# Shaping an antibody against a helix-turn-helix protein

A glutamate in one loop of the target draws a cluster of polar contacts from the starting antibody's heavy chain. Beside it runs a tyrosine-rich strand and loop, while helices bearing both acidic and basic side chains face the light chain. The target is a helix-turn-helix type 11 domain-containing protein from Cytophagia, and the binder is an antibody Fv.

Target sequence: MEKQIERIERLHNLIRLKATGTPKECAEKLEISERQLYRLLDLMKELGAPVYYEVYYRAYCYEYEVEWSFGFKKLIKTY

Starting design: VH: EVQLVQSGAEVKKPGASVKVSCKASGYTFRPRAIYWVRQAPGQGLEWIGEIAIPKGKTNFNEKFKSRATLTVDTSTSTAYLELSSLRSEDTAVYYCARMTISGYWGQGTLVTVSS VL: DIQMTQSPSSLSASVGDRVTITCKASQNVYDNLAWFQQKPGKAPKGLIYSAKFKRSGVPSRFSGSGSGTDFTLTISSLQPEDFATYYCQQRFTLPLTFGQGTKVEIK

Co-folded model of the target and the binder:
């Protein structure tokens, strides 16, 4: 539990700075498997993170600026 | 509603140039890329290139690099594709799009190149 | 260049059928795969990003799966409005490339 929160924080900072590198490089930086990286990225997207892979930077990026916090955000319905 | 609205259809002769506009409405341009894709009649989709906003950095499909110019005017929220030295095989519908998470496409601009 | 190959090229199905379309990349693209729907005479519409995440407003009957080189788009219960051509696209390396398309016709 605490490891996953720490990993999300580290991944968030790498994404914010466009410093993840490729999926392989990012997994190496976080000292996790590529499969674990996919799970973290998927979790972040399920929580509303606007993360995508940008080919120009060869790195994961946010579509718009976000803040990471430990709390829950108000649910905004987009339907 | 977010929309990408493109300029109208064009008819051109071989050797001419065409400039297609793509105006974003319903939101302010964000730091993001506008992508350009074309589709020849009855054919699939072909990526032309992209332009990053606001700095205007570009990436091109090598096939188009010598003939294509991408620009952006942030004050009007409008992106432009200019394709020069047109040939009949350039006849296609040209689309602008945001292909990240917000996958909005323009309505398309038919460019017909005929002698 | 990464080639994207879709299967099948076309299919016919009845309303209510489960439809599966596959997309194969010639090289690893990880999860950097998008799916688009295009109806005749209209611009493509994004359905899925990052292999399996639906864009806002996409019906729940659409789902994506896969990673690496093998990807699937599934329509769990085909509706009349799903008559369209579907494309996959990789966004891992330049040039960005699309599959050749899968035309879905309603019987």
């Amino acid at each position: 539990m605490e490891k996953q929160i720490e990993r999300i924080e580290r991944l968030h900072n790498l994404i914010r700075l466009k410093a993840t590198g490729t999926p392989k490089e990012c997994a190496e930086k976080l000292e996790i498997s590529e499969r674990q990286l996919y799970r973290l990225l998927d979790l972040m997207k399920e929580l509303g993170a606007p993360v995508y892979y940008e080919v120009y930077y060869r790195a994961y990026c946010y579509e718009y600026e976000v803040e990471w916090s430990f709390g829950f955000k108000k649910l905004i319905k987009t339907y | 509603e977010v929309q990408l609205v493109q300029s109208g259809a064009e008819v051109k002769k071989p050797g001419a140039s065409v400039k297609v506009s793509c105006k974003a409405s319903g939101y302010t341009f964000r730091p993001r890329a506008i992508y350009w894709v074309r589709q020849a009649p009855g054919q699939g989709l072909e990526w032309i290139g992209e332009i990053a906003i606001p700095k205007g950095k570009t990436n091109f499909n090598e096939k188009f690099k010598s003939r294509a110019t991408l620009t952006v005017d942030t004050s009007t929220s409008t992106a432009y594709l200019e394709l020069s030295s047109l040939r009949s095989e350039d006849t296609a519908v040209y689309y602008c799009a945001r292909m990240t998470i917000s996958g909005y496409w323009g309505q398309g601009t038919l460019v017909t190149v005929s002698s | 260049d990464i080639q994207m190959t879709q299967s099948p090229s076309s299919l016919s199905a009845s309303v209510g059928d489960r439809v599966t379309i596959t997309c194969k990349a010639s090289q690893n693209v990880y999860d950097n795969l998008a799916w688009f729907q295009q109806k005749p005479g209209k611009a493509p519409k994004g359905l899925i990003y990052s292999a399996k995440f639906k864009r806002s407003g996409v019906p729940s009957r659409f789902s994506g799966s896969g990673s690496g080189t093998d990807f699937t788009l599934t329509i769990s219960s085909l509706q009349p409005e799903d008559f369209a051509t579907y494309y996959c696209q990789q966004r891992f390396t330049l040039p960005l490339t699309f599959g050749q398309g899968t035309k879905v016709e309603i019987k």

Every structure and binding outcome here is predicted by computation, and none is measured. Residues are numbered sequentially along each chain, without an antibody numbering scheme, and that glutamate is target E63. Each mutant is built on the best design so far and compared with it.

## 1. Heavy-chain T100S

Heavy-chain T100, in CDR-H3, rests against target Y52 and hydrogen-bonds to target E63. The change to serine is predicted to be tolerated, without advantage, so the starting design stays. Serine keeps both contacts, and heavy-chain I101 now leans on E63. Threonine's methyl group appears dispensable.

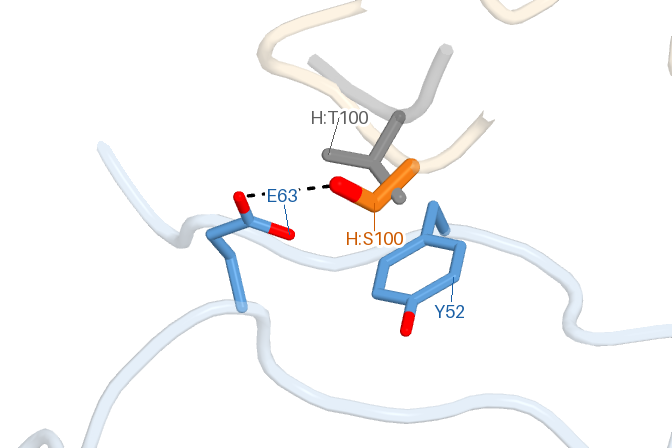
Heavy-chain T100S, with the old side chain in gray, the new one in orange and target Y52 and E63 in blue. Here and below, any dashes link polar atoms that lie close in one sampled model; the discussion ignores those that don't recur across predictions.

## 2. Heavy-chain R32Y and R98I

Heavy-chain R32, in CDR-H1, hydrogen-bonds to target Y52 and to the backbone of target Y62 and E63. Heavy-chain R98, in CDR-H3, forms a salt bridge with E63. Replacing both comes out level in the prediction, and neither change is kept. The tyrosine only grazes target Y57, and the isoleucine finds no lasting partner. Exposed polar contacts often gain little over contact with water, which may explain the indifference.

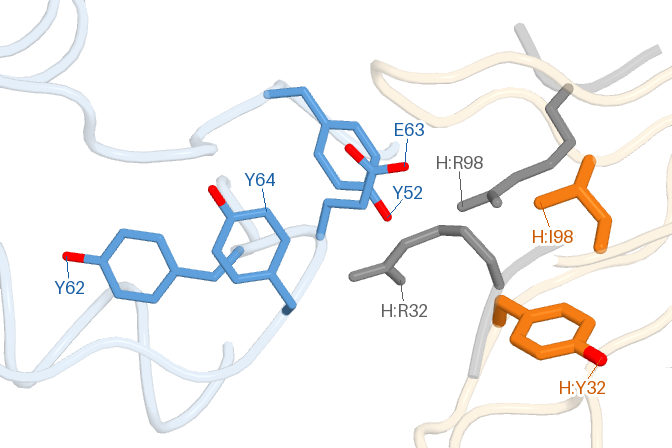
Heavy-chain R32Y and R98I beside target Y52, Y62, E63 and Y64.

## 3. Heavy-chain K57N and R98L

Heavy-chain K57, in CDR-H2, lies against target Y56, while heavy-chain R98 pairs with target E63. Predicted binding is about the same, and the mutant is set aside. Asparagine still meets Y56, but leucine makes no steady contact. Again the salt bridge seems optional, perhaps because other CDR-H3 residues still hydrogen-bond to E63.

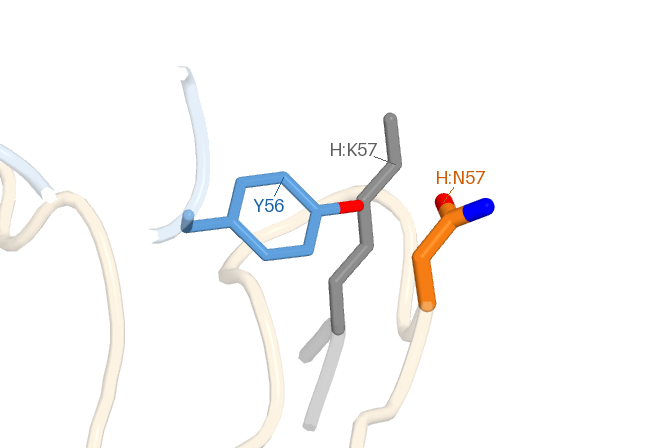
Heavy-chain K57N next to target Y56.

## 4. Heavy-chain R32S and S102A

Heavy-chain R32 reaches target Y52, Y62 and E63, and heavy-chain S102 hydrogen-bonds to E63 through both backbone and side chain. The pair is predicted to be tolerated and is not carried forward. The new serine just brushes target Y57, while alanine retains the backbone bond to E63. The lost hydroxyl apparently matters little in this setting.

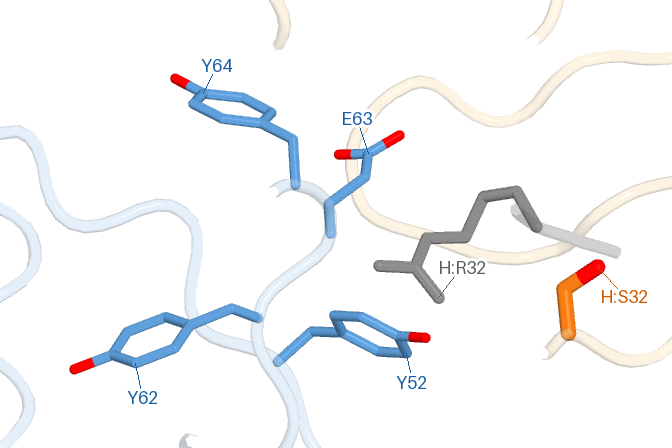
Heavy-chain R32S with target Y52, Y62, E63 and Y64.

## 5. Heavy-chain R32I and S102H

The same two heavy-chain residues, both partners of target E63, now become isoleucine and histidine. The prediction shows no real difference, so the starting design remains. Isoleucine has no stable target contact, whereas histidine hydrogen-bonds to E63. Heavy-chain position 102 seems to have room for a larger polar group here.

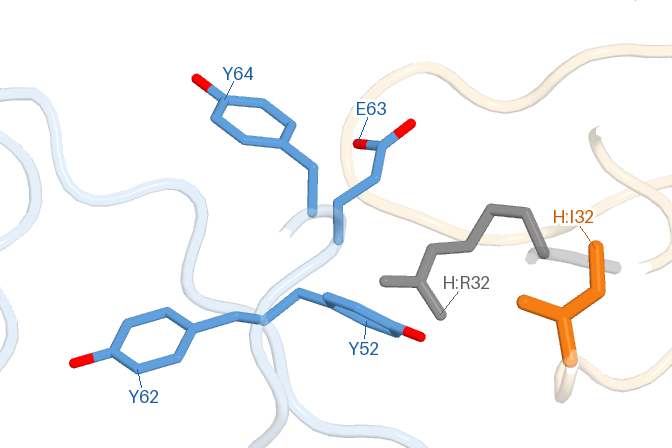
Heavy-chain R32I near target Y52, Y62, E63 and Y64.

## 6. Heavy-chain R32A

This change alone cuts away the arginine that bonds to target Y52 and the backbone of target Y62 and E63. It is predicted to be neutral and is not adopted. Alanine makes no lasting contact, and no second change is present to compensate, so the arginine's network probably contributes little overall.

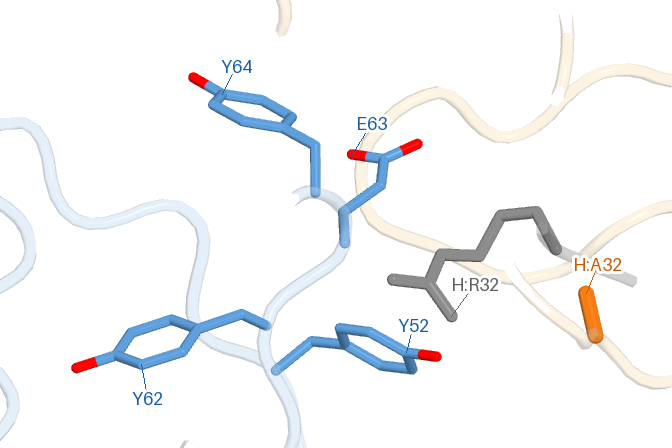
Heavy-chain R32A alongside target Y52, Y62, E63 and Y64.

## 7. Light-chain Y30V and R91M

Light-chain Y30, in CDR-L1, sits against target P23 and Y38, while light-chain R91, in CDR-L3, skims target Y53 and V55. The mutant comes out even in the prediction and is left behind. Valine keeps only Y38, methionine is as peripheral as the arginine, and light-chain D31 loses its contact with Y38. At this stage the design seems able to manage with less coverage of these helices.

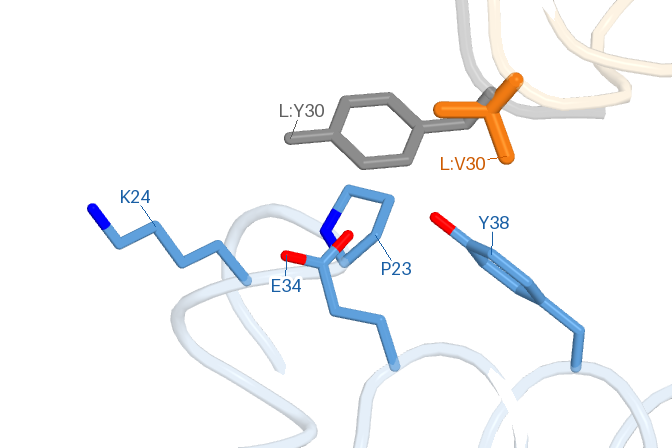
Light-chain Y30V with target P23, K24, E34 and Y38.

## 8. Heavy-chain R32S

Serine now replaces heavy-chain R32 on its own, removing the side chain that reaches target Y52, Y62 and E63. The change is predicted neither to strengthen nor to weaken binding, and it is not kept. Serine lightly touches target E54, and heavy-chain I101 gains contact with E63. With small, branched and aromatic replacements all tolerated, this position is unlikely to anchor the interface.

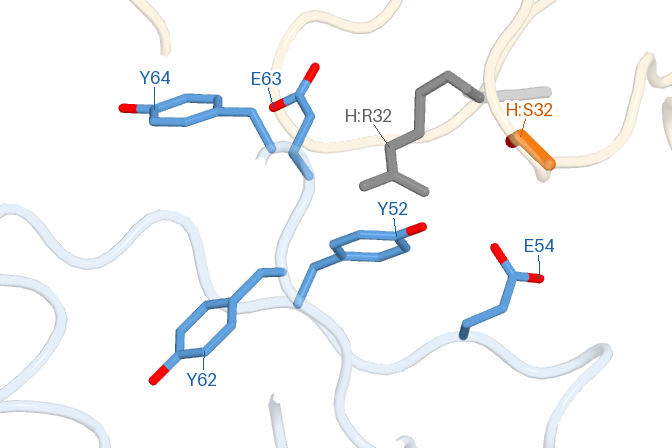
Heavy-chain R32S amid target Y52, E54, Y62, E63 and Y64.

## 9. Light-chain N32L

Light-chain N32, in CDR-L1, rests on target Y53. Leucine is predicted to be advantageous, and this mutant becomes the best design so far. The new side chain touches target P23 as well as Y53, although light-chain D31 loses its salt bridge to target K45. Proline and tyrosine rings offer a largely nonpolar surface, which probably suits leucine better than a polar amide.

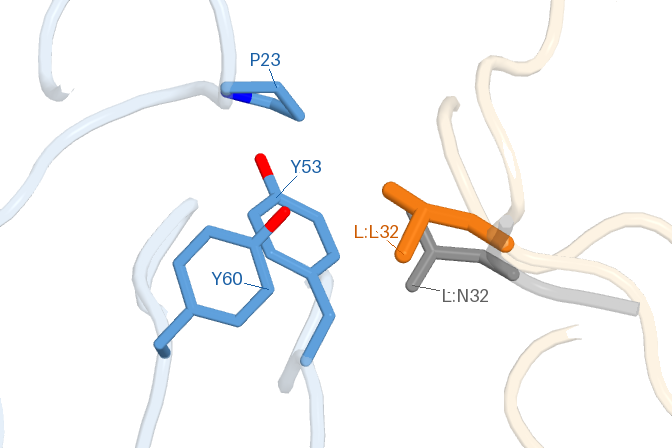
Light-chain N32L beside target P23, Y53 and Y60.

## 10. Light-chain F92Y

In the best design so far, light-chain F92 of CDR-L3 contacts target T22. Adding a hydroxyl is predicted to be tolerated but brings no gain, so phenylalanine stays. Tyrosine lies against target P23 instead, apparently trading one contact for another of similar worth.

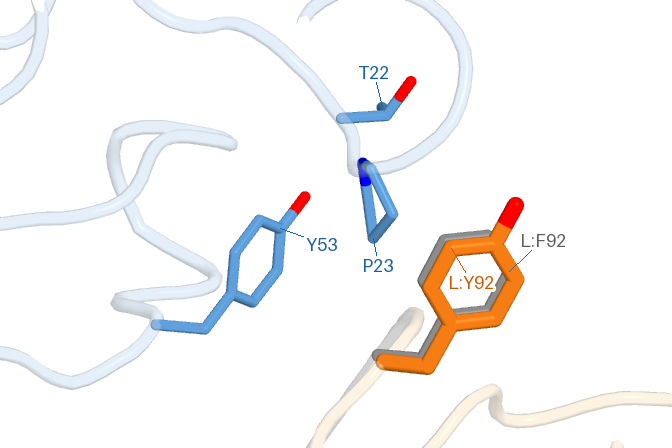
Light-chain F92Y near target T22, P23 and Y53.

## 11. Heavy-chain A33V and light-chain F53W

Heavy-chain A33, in CDR-H1, scarcely reaches target Y56. Light-chain F53, in CDR-L2, lies across target D42 and K45. Together the changes are predicted to strengthen binding greatly, and both are carried forward.

Valine fits against target E54 and Y56. Tryptophan keeps the old contacts, extends to target E46 and hydrogen-bonds to D42, which a phenylalanine side chain cannot do. Elsewhere, heavy-chain Y35 meets E54, the backbone of heavy-chain K57 bonds to Y56, and light-chain D31 no longer sits close to the like-charged D42. Fuller packing at both sites is a plausible cause, but the credit cannot be divided between the changes.

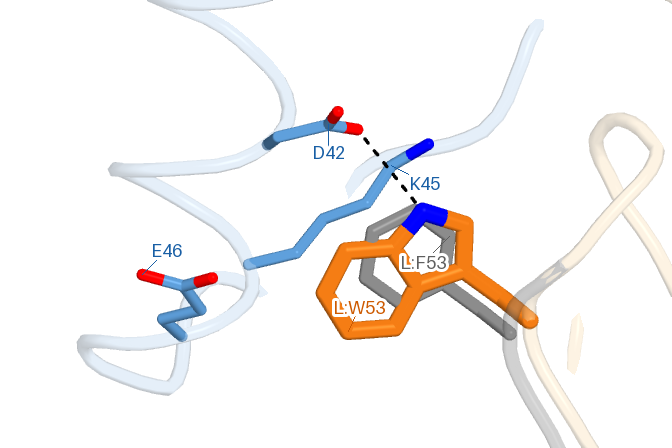
Light-chain F53W with target D42, K45 and E46.

## 12. Heavy-chain S102N and light-chain W53Y

Heavy-chain S102 hydrogen-bonds to target E63, and light-chain W53 spans target D42, K45 and E46. This mutant comes out behind in the prediction and is dropped. Asparagine hardly reaches E63, though the backbone of heavy-chain I101 picks up a bond to it. Tyrosine still bonds to D42 and touches K45 but loses E46. The looser hold on E63, the smaller ring or both could be responsible.

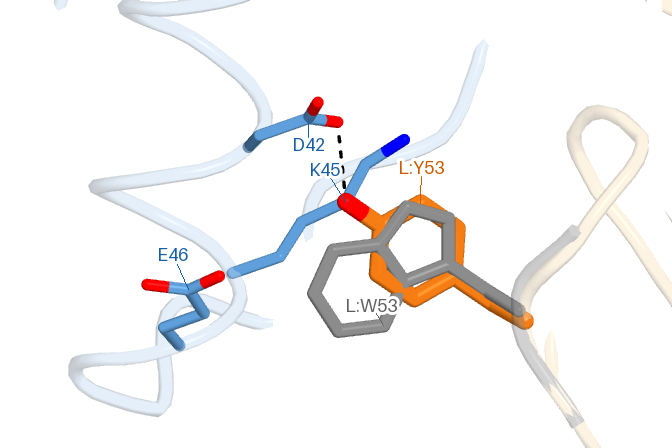
Light-chain W53Y against target D42, K45 and E46.

## 13. Light-chain Y30F

Light-chain Y30, which contacts target P23 and Y38, loses only its hydroxyl. The change is predicted to be damaging, so tyrosine is retained. Phenylalanine keeps both partners and adds target K24 and E34. Across the interface, however, heavy-chain Y35 loses target E54, and heavy-chain K57 loses its backbone bond to target Y56.

The local contacts do not explain the result, and the earlier valine mutant is tolerated without a hydroxyl. A shift in how the whole antibody now sits is one possibility.

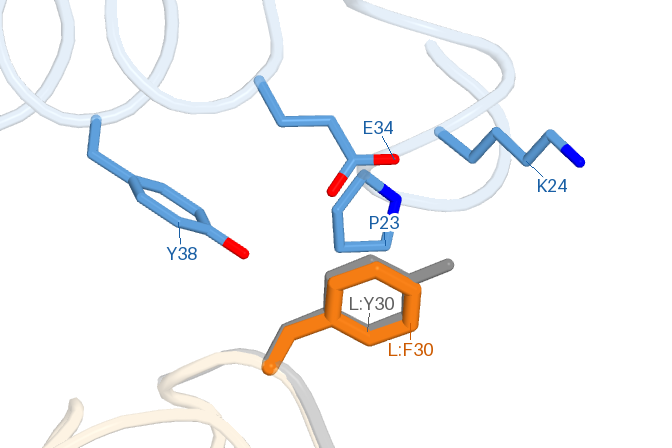
Light-chain Y30F among target P23, K24, E34 and Y38.

## 14. Heavy-chain G56M and S102H

Heavy-chain G56, in CDR-H2, grazes target Y56, while heavy-chain S102 bonds to target E63. The pair is predicted to weaken binding and is discarded. Methionine finds no steady partner, and histidine both touches and hydrogen-bonds to E63. Light-chain Y30 gains target K24, but the heavy-chain Y35 contact and K57 backbone bond again disappear. Since the histidine is tolerated in mutant 5, losing a flexible glycine is the likelier cause, though that change is not tested alone.

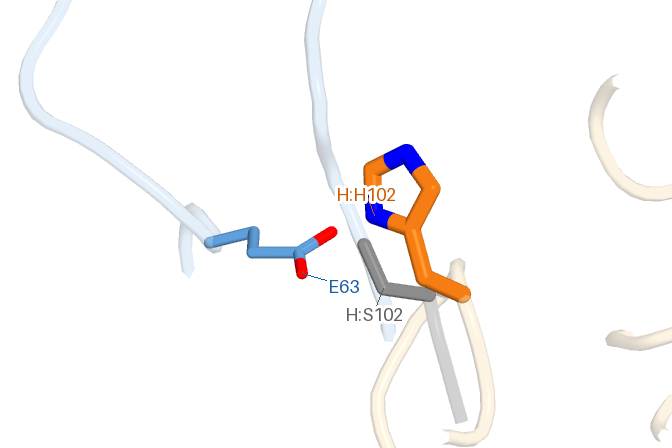
Heavy-chain S102H next to target E63.

## 15. Heavy-chain R30Y and A52L

Heavy-chain R30, in CDR-H1, has no lasting target contact, and heavy-chain A52, in CDR-H2, sits against target Y56. The prediction puts this mutant behind, and neither change is kept. The new tyrosine also lacks a partner, while leucine reaches target Y56 and Y57, and light-chain Y30 gains target E34. These added contacts do not account for the setback. Leucine may crowd its site, or the other change may disturb its own loop.

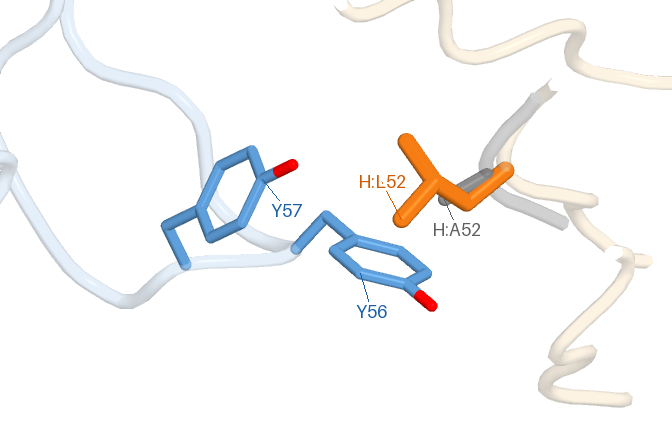
Heavy-chain A52L beside target Y56 and Y57.

## 16. Heavy-chain I101S and light-chain D31R

Heavy-chain I101, in CDR-H3, covers target P50, V51 and Y52. Light-chain D31, in CDR-L1, leans on target Y38. The mutant comes out ahead in the prediction and becomes the best design so far.

Serine exchanges the nonpolar contacts for a hydrogen bond to target E63. Arginine keeps Y38 and forms a salt bridge with target D42. Light-chain W53 gains target L41, light-chain Y30 leaves Y38 for target K24 and E34, and heavy-chain K57 loses its backbone bond to target Y56. Each change gives a target carboxylate a suitable partner, so either or both may supply the gain.

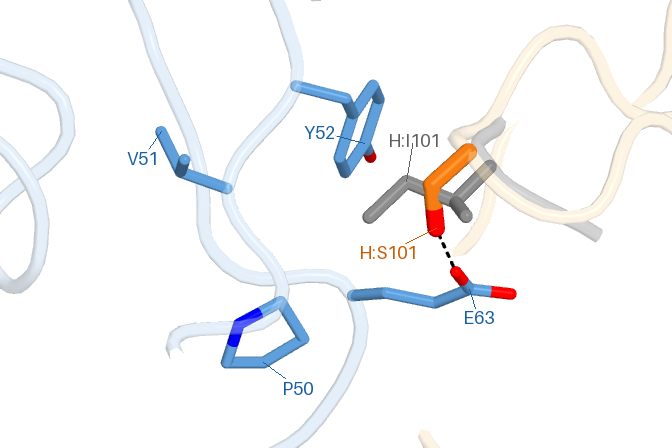
Heavy-chain I101S with target P50, V51, Y52 and E63.

## 17. Light-chain L94Y

Light-chain L94, in CDR-L3, touches target V55. Tyrosine leaves predicted binding essentially unchanged, so the best design so far stands. The ring keeps V55 and hydrogen-bonds to the backbone of target Y56, while heavy-chain E50 loses contact with Y56. The gain and loss may offset each other.

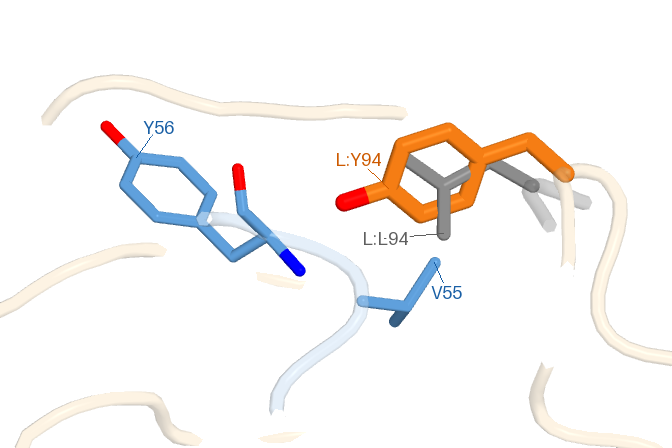
Light-chain L94Y near target V55 and Y56.

## 18. Heavy-chain E50L and light-chain L94Y

Heavy-chain E50, in CDR-H2, touches target Y56 and lies near the like-charged target E54. Light-chain L94 rests on target V55. Changing both is predicted to be advantageous, and both changes are kept.

Leucine holds Y56 without placing a negative charge beside E54, and tyrosine contacts V55. Because light-chain L94Y alone is neutral on the same background, the gain points to heavy-chain E50L, at least in the tyrosine's company. Relief of charge repulsion is the likely reason.

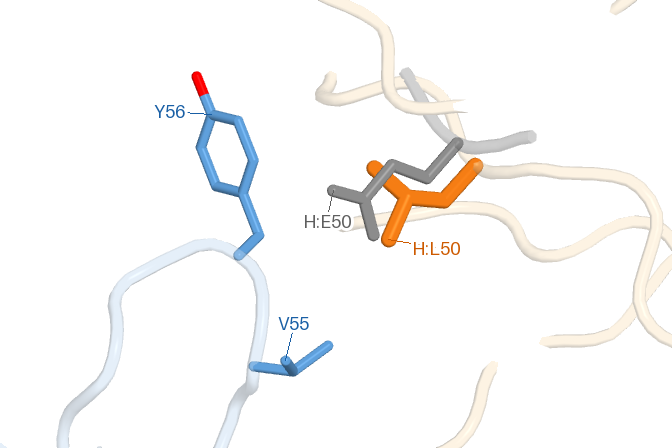
Heavy-chain E50L beside target V55 and Y56.

## The resulting design and what the target wants

Mutant 18 is the best design overall and comes out far ahead of the start in the prediction, with a confidently modelled interface. It carries heavy-chain A33V, E50L and I101S, and light-chain D31R, N32L, F53W and L94Y.

Final design: VH: EVQLVQSGAEVKKPGASVKVSCKASGYTFRPRVIYWVRQAPGQGLEWIGLIAIPKGKTNFNEKFKSRATLTVDTSTSTAYLELSSLRSEDTAVYYCARMTSSGYWGQGTLVTVSS VL: DIQMTQSPSSLSASVGDRVTITCKASQNVYRLLAWFQQKPGKAPKGLIYSAKWKRSGVPSRFSGSGSGTDFTLTISSLQPEDFATYYCQQRFTYPLTFGQGTKVEIK

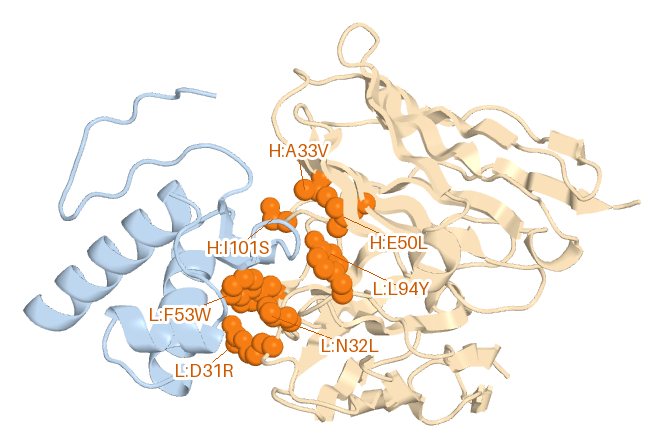
The whole final complex, with the target in pale blue, the binder in pale orange and side chains that differ from the start as orange spheres.

The predictions favor moderately sized nonpolar side chains against the target's rings. The clearest case is light-chain L32, which ends up against target P23, Y53 and Y60. Heavy-chain V33, L50 and the smaller A52 similarly gather around target Y56, with heavy-chain Y35 bonding to target E54 nearby.

Along the helices, the favored designs combine broad aromatic rings with partners for target D42: light-chain W53 offers a hydrogen bond, light-chain R31 and K52 offer positive charge, and light-chain Y30 covers target P23, K24 and E34. Target E63 is met by small hydrogen-bond donors at heavy-chain positions 100 to 102. Support for heavy-chain V33 and S101 and for light-chain R31 and W53 comes only from paired changes. The arginines at heavy-chain positions 32 and 98 appear replaceable, at least in the starting design.

The predictions argue against placing an acid beside target E54, and probably beside target D42. They also disfavor phenylalanine at light-chain position 30 and, less certainly, bulky residues at heavy-chain positions 52 and 56. Across this surface, they reward matching charge and polarity more reliably than simply adding contacts.